Improving a minibinder against DNA polymerase III subunit chi

The target was DNA polymerase III subunit chi from Ideonella.

Target sequence: MEERRAKRCDGPSRGAADALCVGAGGLQRLGLSMASVVFITGIPDVLAYAARLLRKKAQEGDRLAVLGSAAVLNRLDQRLWEEPVGDFTPHLRHPQGAPLPATGRRTRIWLLDAPEPSLPWSSAVNLGIDPELLTGFERVADLVGTAPEDAAAGRARWRQYTALGWQVQHHPLA

Starting binder: MEELYEAMKKESKKNPKIREEFKEAQKKYRKDYKDEIRTSGYDPDEAVEIVKSYILVELIEKLQ

Structure prediction before any mutation:
């Protein structure tokens, strides 16, 4: 027997899965922002981690925007193309300022070096861009490597998300 | 053709020659993937399937 509470969310005391049912959409109607970010930290190879995450999410049918510098995204684009051998994660690398393609708008994974307002997606992976540029998203996974400069930049982004009113969660890799 | 592609992919996990030919072909056709999207108007899912067919034909010819 399907319980209504599992599918309807029974308010803010429920876990992350139920937050999607009640979450940012409902609170935006009341003028409140409930955007959330999960920091995944201690990642030895951020691009390898991102590639695996994106492949899994695309296979599950999820839609994700990936935000980062052009240099980082070009390397991720290559990683997604080259690994694993014989498998490819369909994705669109969309550089800032390029015209949107006539087709492929339903493609699940987009690599963006700047937010694209015409895309209606609410979930993103952040590979290091300024949180002020993410205000259109409801859910963000922020990936932080082990190098000291990456950790320092991650802490700076954490402070920025907090100042912008995001809910911040931390998932260190064990 | 898709069945043969998957068989070649499985074989590449245990045959280094096939794995290297796969890697070489994959690198070779990266530009074609981008060109199928940008100039031919295919979405990325279609472009992947087209490029897989290019790779398969090349592997068959090289491994005969």
């Amino acid at each position: 027997m399907e319980e209504r509470r599992a599918k309807r969310c029974d308010g803010p005391s429920r876990g992350a899965a139920d937050a999607l049912c009640v979450g940012a959409g409902g609170l935006q109607r009341l003028g409140l922002s409930m955007a959330s970010v999960v920091f995944i930290t201690g990642i030895p190879d951020v691009l390898a981690y991102a590639a695996r995450l994106l492949r899994k999410k695309a296979q599950e049918g999820d839609r994700l925007a990936v935000l980062g510098s052009a240099a980082v995204l070009n390397r991720l684009d290559q990683r997604l193309w080259e690994e694993p051998v014989g498998d490819f994660t369909p994705h669109l690398r969309h550089p800032q300022g390029a015209p949107l393609p006539a087709t492929g708008r339903r493609t699940r994974i987009w690599l963006l070096d700047a937010p694209e307002p015409s895309l209606p997606w609410s979930s993103a992976v952040n590979l290091g861009i300024d949180p002020e540029l993410l205000t259109g998203f409801e859910r963000v996974a922020d990936l932080v490597g082990t190098a000291p400069e990456d950790a320092a930049a991650g802490r700076a982004r954490w402070r920025q998300y907090t100042a912008l009113g995001w809910q911040v969660q931390h998932h260190p890799l064990a | 053709m898709e069945e043969l592609y998957e068989a070649m992919k499985k074989e590449s996990k245990k045959n280094p020659k096939i794995r290297e030919e796969f890697k070489e072909a994959q690198k070779k056709y990266r530009k074609d993937y981008k060109d199928e999207i940008r100039t031919s108007g295919y979405d990325p899912d279609e472009a992947v399937e087209i490029v897989k067919s290019y790779i398969l034909v090349e592997l068959i010819e090289k491994l005969q």

Every structure and binding outcome described here came from computation, and nothing was measured.

Trial 1 made the substitution I37R in the binder's second helix, and predicted binding was about the same. Isoleucine had only grazed target L92, and arginine found no stable partner, so little seemed to depend on this side chain. The starting design remained the parent sequence.

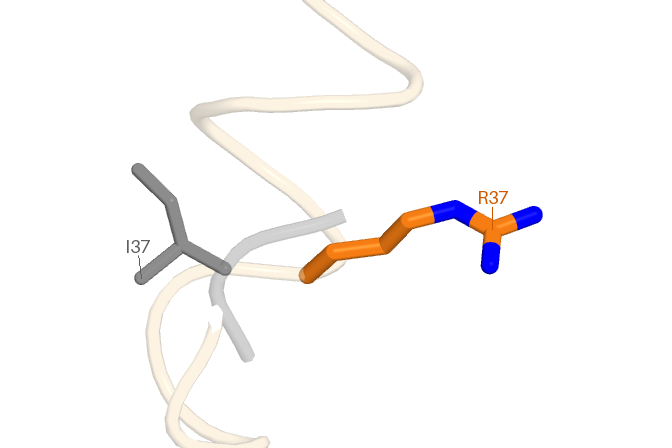
I37R, with the old binder overlaid on the new pose and no target residue near enough to draw; close-ups show old side chains in gray, new ones in orange and target residues in blue. Each close-up shows one of several predicted models, with close polar atoms joined by dashes; the text goes by what most predictions agree on, which may be fewer bonds.

Trial 2 tried I37W at the same position, which also left predicted binding essentially unchanged. The large aromatic ring made no lasting contact with the target, so extra hydrophobic bulk apparently had nothing to settle against. Isoleucine stayed.

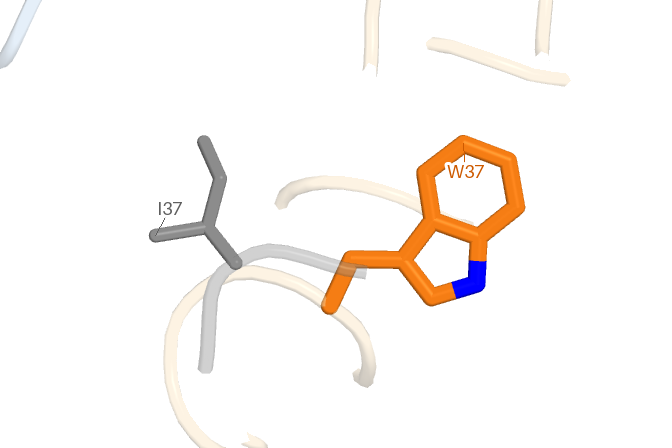
I37W, with the old binder overlaid on the new pose and no target residue near enough to draw.

Trial 3 combined Q26K and R30K in helix 2 with P44A at the start of helix 3. This design was predicted to bind better and became the parent sequence. Q26 had hydrogen-bonded to the backbone of target W81 and G86, whereas K26 reached that of W81, P84 and D87. Lysine's charged tip suits a loop that offers backbone carbonyls. K30 preserved the salt bridge to target D77 and added a hydrogen bond to Q78. A44 gave up proline's contact with target L92 but gained a backbone hydrogen bond to T107, and binder R38 now bonded to the backbone of target R93. No substitution could be credited alone.

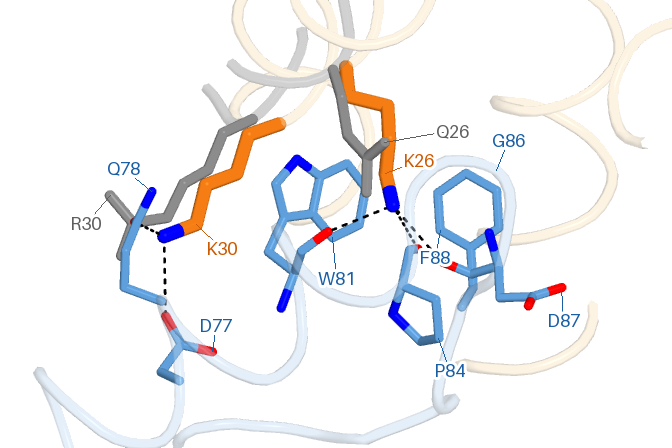
Q26K and R30K with target D77, Q78, W81, P84, G86, D87 and F88.

In trial 4, K9I, R38M and E46V, one in each helix, gave a design predicted to bind worse. I9 still touched target G86 but lost the salt bridge to D87, and V46 lost the one to target R106. M38 traded the bond to target R93 for contact with L92 and P101. The new nonpolar contacts probably did not repay the polar ones, and the parent was kept.

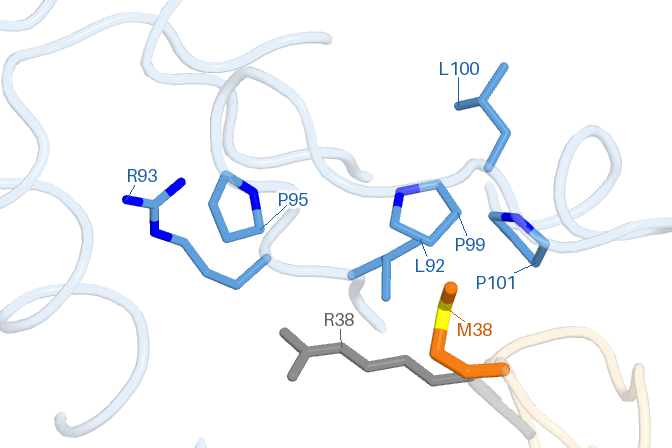
R38M with target L92, R93, P95, P99, L100 and P101.

Trial 5 introduced Y33F, A44G and E46Y. Predicted binding was far worse, with no reliable placement of the binder, and the set was dropped. In the parent, Y33 lay against target W81 and bonded to the backbone of H91, presumably through the hydroxyl that phenylalanine lacks. Glycine removed the methyl group beside target P90, and Y46 removed the charge facing R106. Any of these could have mattered.

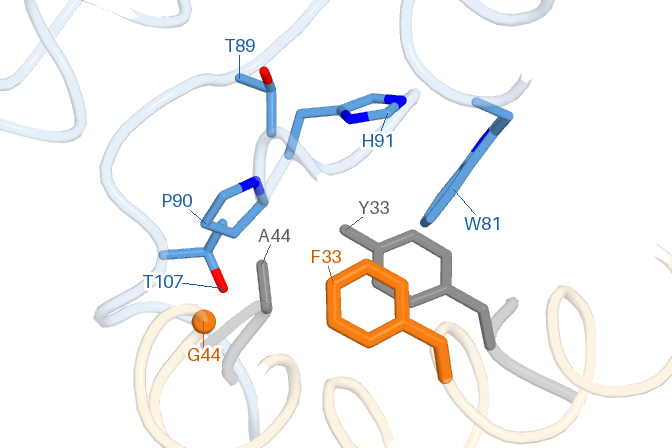
Y33F and A44G with target W81, T89, P90, H91 and T107.

Trial 6 tested A44I alone, and the design was predicted to bind far worse, again without a trustworthy pose. Alanine had nestled among target P90, H91 and T107. Since the compact proline had also fitted there, branched isoleucine was probably too bulky for the space. Alanine was retained.

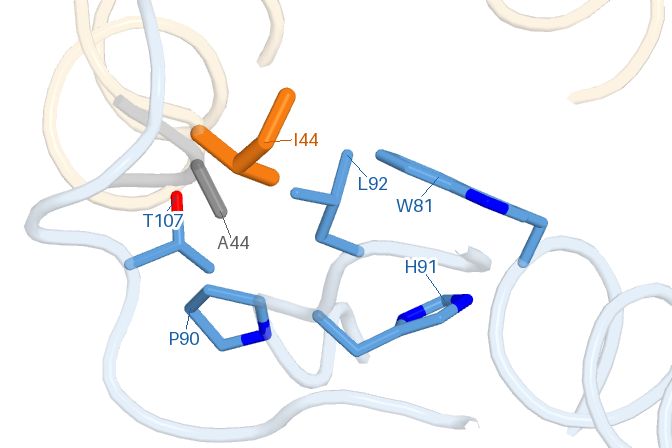
A44I with target W81, P90, H91, L92 and T107.

For trial 7, helix 2 received F22Y, K23Y and R38A. The result was predicted to bind far worse, could not be positioned with confidence, and was discarded. F22 had covered target V85 and G86, and K23 had also leaned on V85. Tyrosines may have crowded that loop, while alanine could not replace the bond from R38 to target R93.

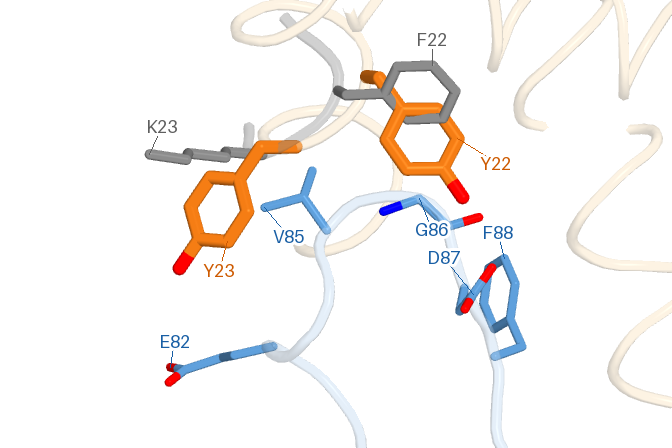
F22Y and K23Y with target E82, V85, G86, D87 and F88.

Trial 8 brought together K26I, K52R and I55V, for which predicted binding was far worse and the pose uncertain. An isoleucine side chain cannot donate the hydrogen bonds that K26 made to the target backbone, which was a plausible cause. However, K52 had rested against target F88 and I55 had brushed it, so those substitutions may also have contributed. The parent stood.

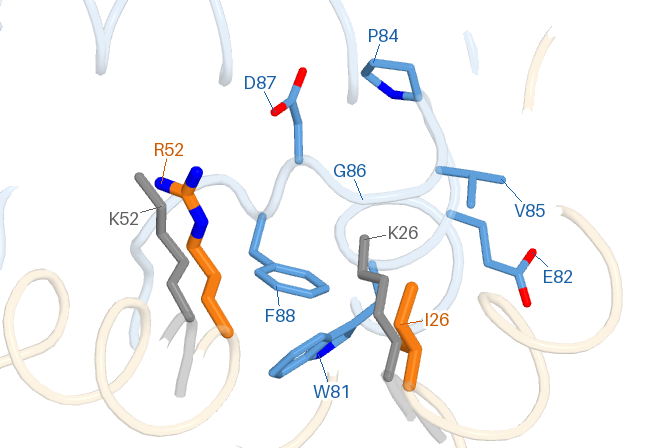
K26I and K52R with target W81, E82, P84, V85, G86, D87 and F88.

Trial 9 made S12Q in helix 1, D43S in the loop before helix 3, and I60T in helix 3. The design was predicted to bind better, and all three were carried forward. The longer Q12 reached target V85, which serine had not, and binder K26 added a bond to the backbone of that valine. S43 stayed against target R106 but gave up aspartate's salt bridge, so that pairing seemed dispensable. Position 60 had no stable target contact before or after. The source of the gain was not isolated.

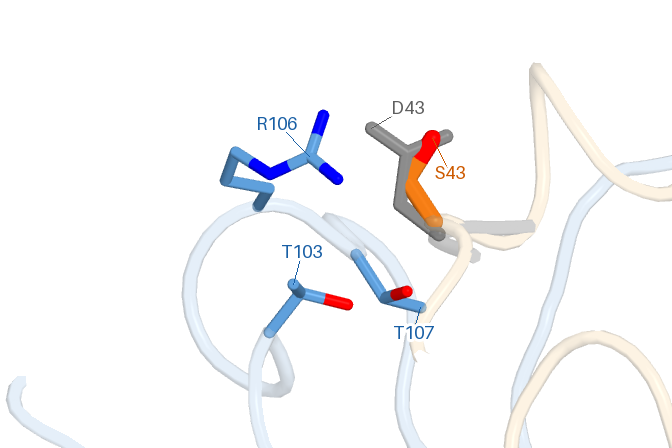
D43S with target T103, R106 and T107.

With K9E, K23Y and K30F, trial 10 was predicted to bind far worse than the new parent and was set aside. E9 lost contact with target G86 and D87, plausibly because the aspartate repelled it. F30 still touched target W81 but could not pair with D77 or bond to Q78. Y23 added contact with target E82, which apparently did not offset the removal of those positive charges.

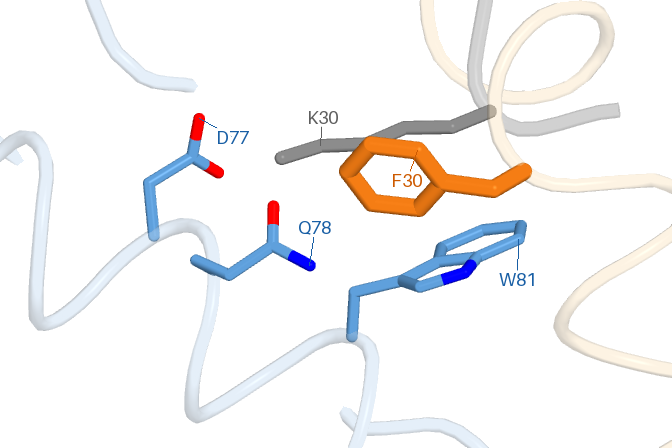
K30F with target D77, Q78 and W81.

Trial 11 applied Y5A, K27Y and R38E, and predicted binding was far worse. A5 lost the hydrogen bond to the backbone of target G86. E38 lost arginine's bonds to the backbone of target R93 and P99, as expected of a carboxylate, which cannot donate to carbonyls. Y27 touched target W81 more fully than lysine had and bonded to E82, but a local gain did not rescue the design, and none of the three was kept.

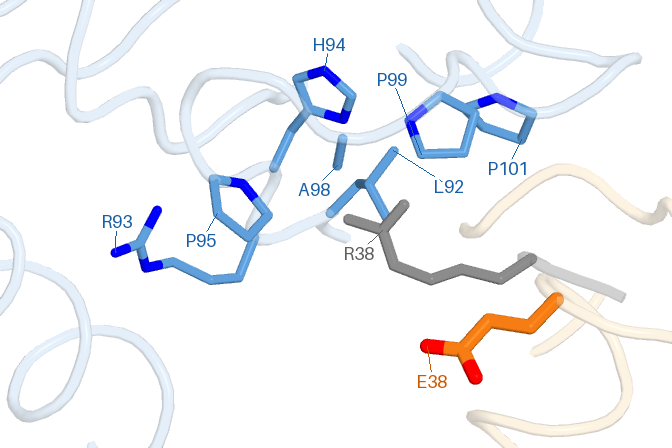
R38E with target L92, R93, H94, P95, A98, P99 and P101.

Trial 12 paired R38M with V51I and K52W in helix 3. This variant was predicted to bind worse and was not adopted. M38 touched target P101 in place of the backbone bonds to R93 and P99. I51 kept valine's contact with target F88 but lost W81, while W52 kept F88 and added a hydrogen bond to D87. As in trial 4, the loss of R38 was a reasonable suspect.

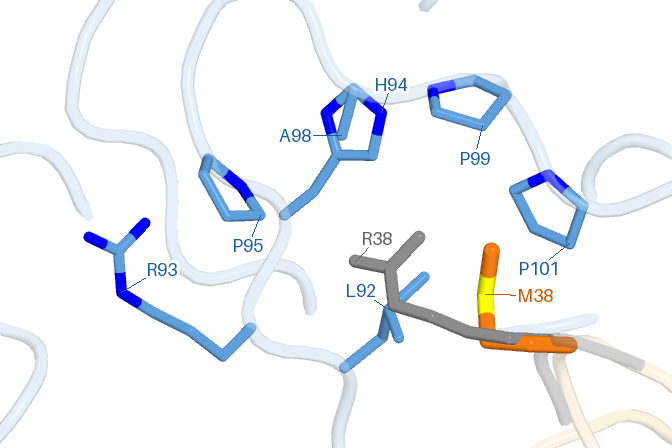
R38M with target L92, R93, H94, P95, A98, P99 and P101.

The single substitution K34L in helix 2 made up trial 13. It was predicted to bind better and gave the next parent sequence. Lysine had formed a salt bridge with target D77, whereas leucine only skimmed L92, but binder I37 now settled against L92 as well. With K30 still pairing with target D77, the extra charge may have been redundant, and leucine may have helped the helix sit against the hydrophobic patch.

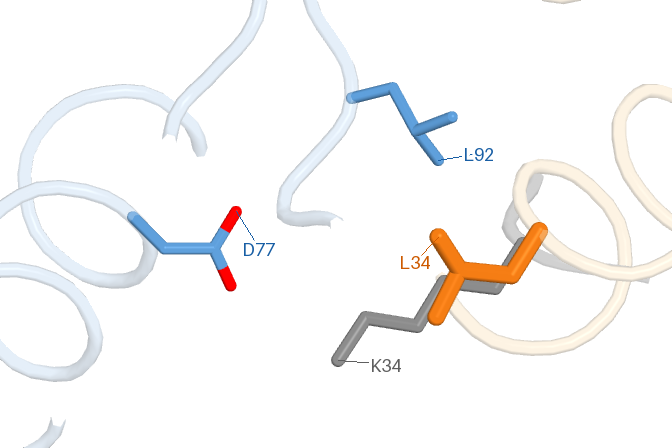
K34L with target D77 and L92.

Trial 14 introduced I37Q, S43T and E46H, yielding a design predicted to bind far worse, with no dependable pose. By now I37 lay against target L92 and P101, so a polar replacement may have cost more than in trial 1. Threonine added a branch beside target R106, and histidine removed the negative charge that had paired with it. The parent was unchanged.

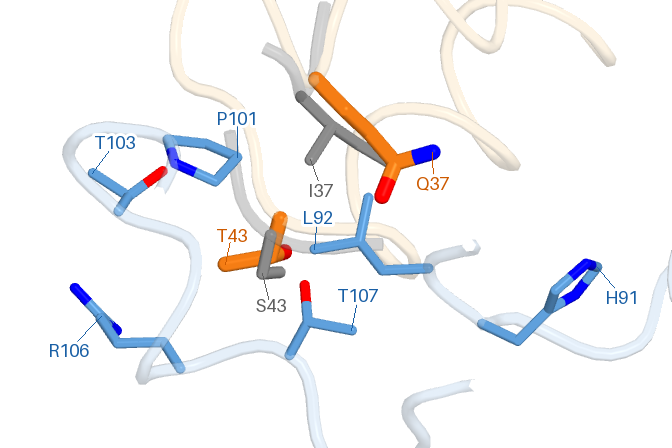
I37Q and S43T with target H91, L92, P101, T103, R106 and T107.

In trial 15, R38L alone made predicted binding far worse. Leucine held no lasting target contact and lost the bond to the backbone of target R93. The effect spread, as binder K30 lost target D77 and binder F22 lost target V85. This suggested that arginine's long, hydrogen-donating side chain held the binder in register, consistent with the earlier designs carrying methionine, alanine or glutamate here. R38 stayed.

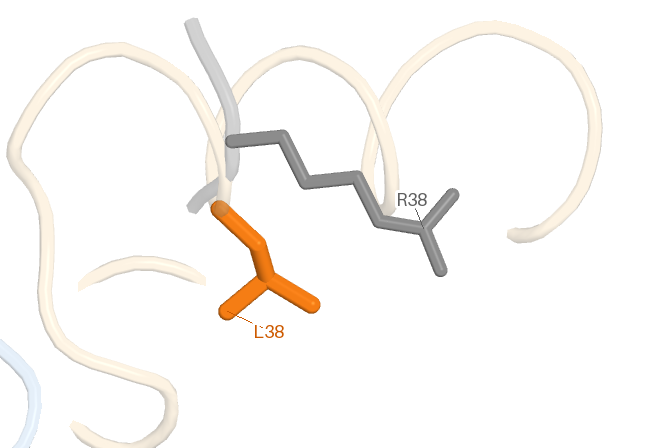
R38L, with the old binder overlaid on the new pose and no target residue near enough to draw.

Trial 16 made Y29L in helix 2, which was predicted to bind far worse and was rejected. Tyrosine had only lightly touched target W81, and leucine had no stable partner. Binder G41 also lost its backbone bond to target T103. These small changes hardly explained so large a drop; the ring may have supported the binder's own fold.

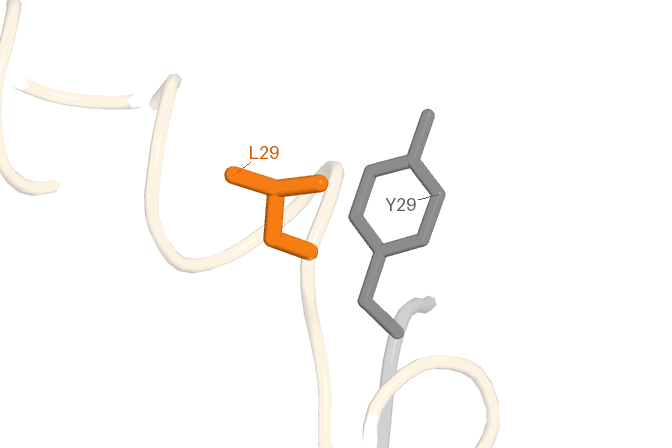
Y29L, with no target residue near enough to draw.

Trial 17 combined R38L with D45E and S53G in helix 3. Predicted binding was far worse, so the parent was kept. L38 now touched target W81 instead of bonding to R93, suggesting a shifted pose. E45 stayed against target P90 but exchanged the salt bridge with R108 for a bond to its backbone. Position 53 had no stable contact in either form. R38L had been enough for such a drop, leaving the other effects unknown.

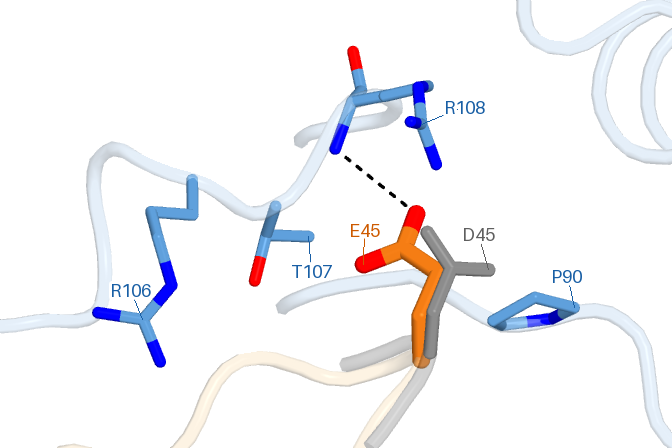
D45E with target P90, R106, T107 and R108.

E21A, Y29L and L56A were tested in trial 18. The design was predicted to bind far worse, lacked a credible pose, and went no further. Neither E21 in helix 2 nor L56 in helix 3 had engaged the target, and Y29 had merely grazed target W81. Y29L had already been costly alone, and shrinking L56 may have loosened the binder further.

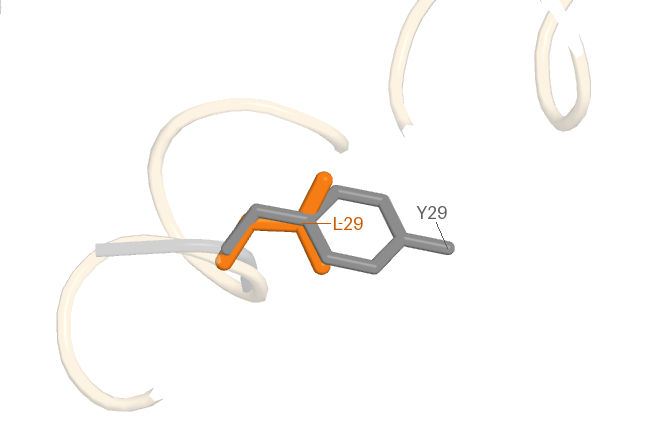
Y29L, with no target residue near enough to draw.

Trial 19 made K10E, T39K and L56A, one per helix, and this design was also predicted to bind far worse. None of these positions held a target contact before or after, and only the contact between binder Q12 and target V85 disappeared. The contacts did not explain the outcome, though altered charge or poorer helix packing might have. The parent was retained.

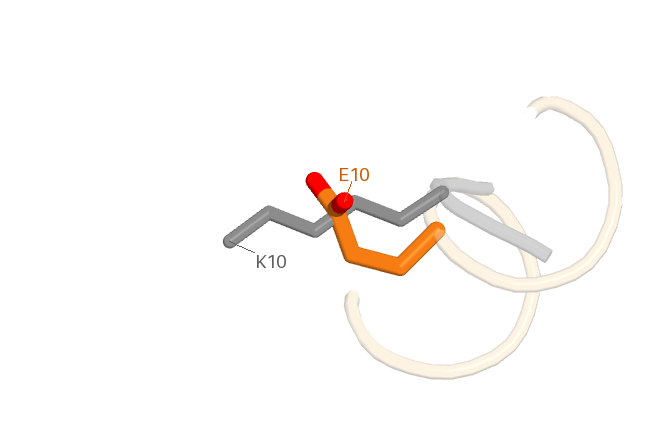
K10E, with the old binder overlaid on the new pose and no target residue near enough to draw.

The best design overall came from trial 13 and carried S12Q, Q26K, R30K, K34L, D43S, P44A and I60T. It was predicted to bind far better than the starting design, with a confidently modelled interface.

Final binder: MEELYEAMKKEQKKNPKIREEFKEAKKKYKKDYLDEIRTSGYSADEAVEIVKSYILVELTEKLQ

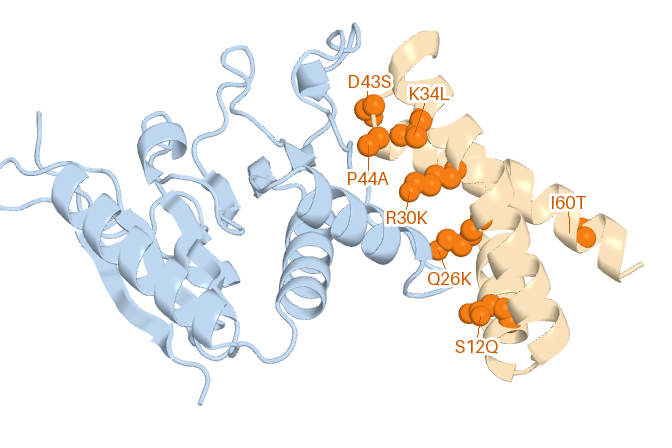
The whole final complex, with the target in pale blue, the binder in pale orange and side chains that differ from the start as orange spheres.

Against this target, the predictions favored a binder that offered hydrogen bond donors to exposed backbone. Arginine at binder position 38, reaching target R93, was the clearest case. K26 served the target stretch from W81 to D87, while binder Y5 and Y33 bonded to target G86 and H91. The favored designs also matched charges, with binder K9 and K30 facing target D87 and D77, and binder D45 and E46 facing target R108 and R106. Most of these positions were changed only in groups or not at all, so their individual worth was less certain.

Nonpolar contact was favored where it fitted: binder F22 over target V85 and G86, V48 and V51 against target F88, and L34 and I37 beside target L92. Binder position 44 appeared to need a compact residue such as alanine. The predictions argued against adding bulk there, replacing R38 with a hydrophobic or acidic residue, or trading Y29 for leucine despite its slight target contact. They also cautioned against maximizing salt bridges, since designs that gave them up at binder positions 34 and 43 were predicted to bind better.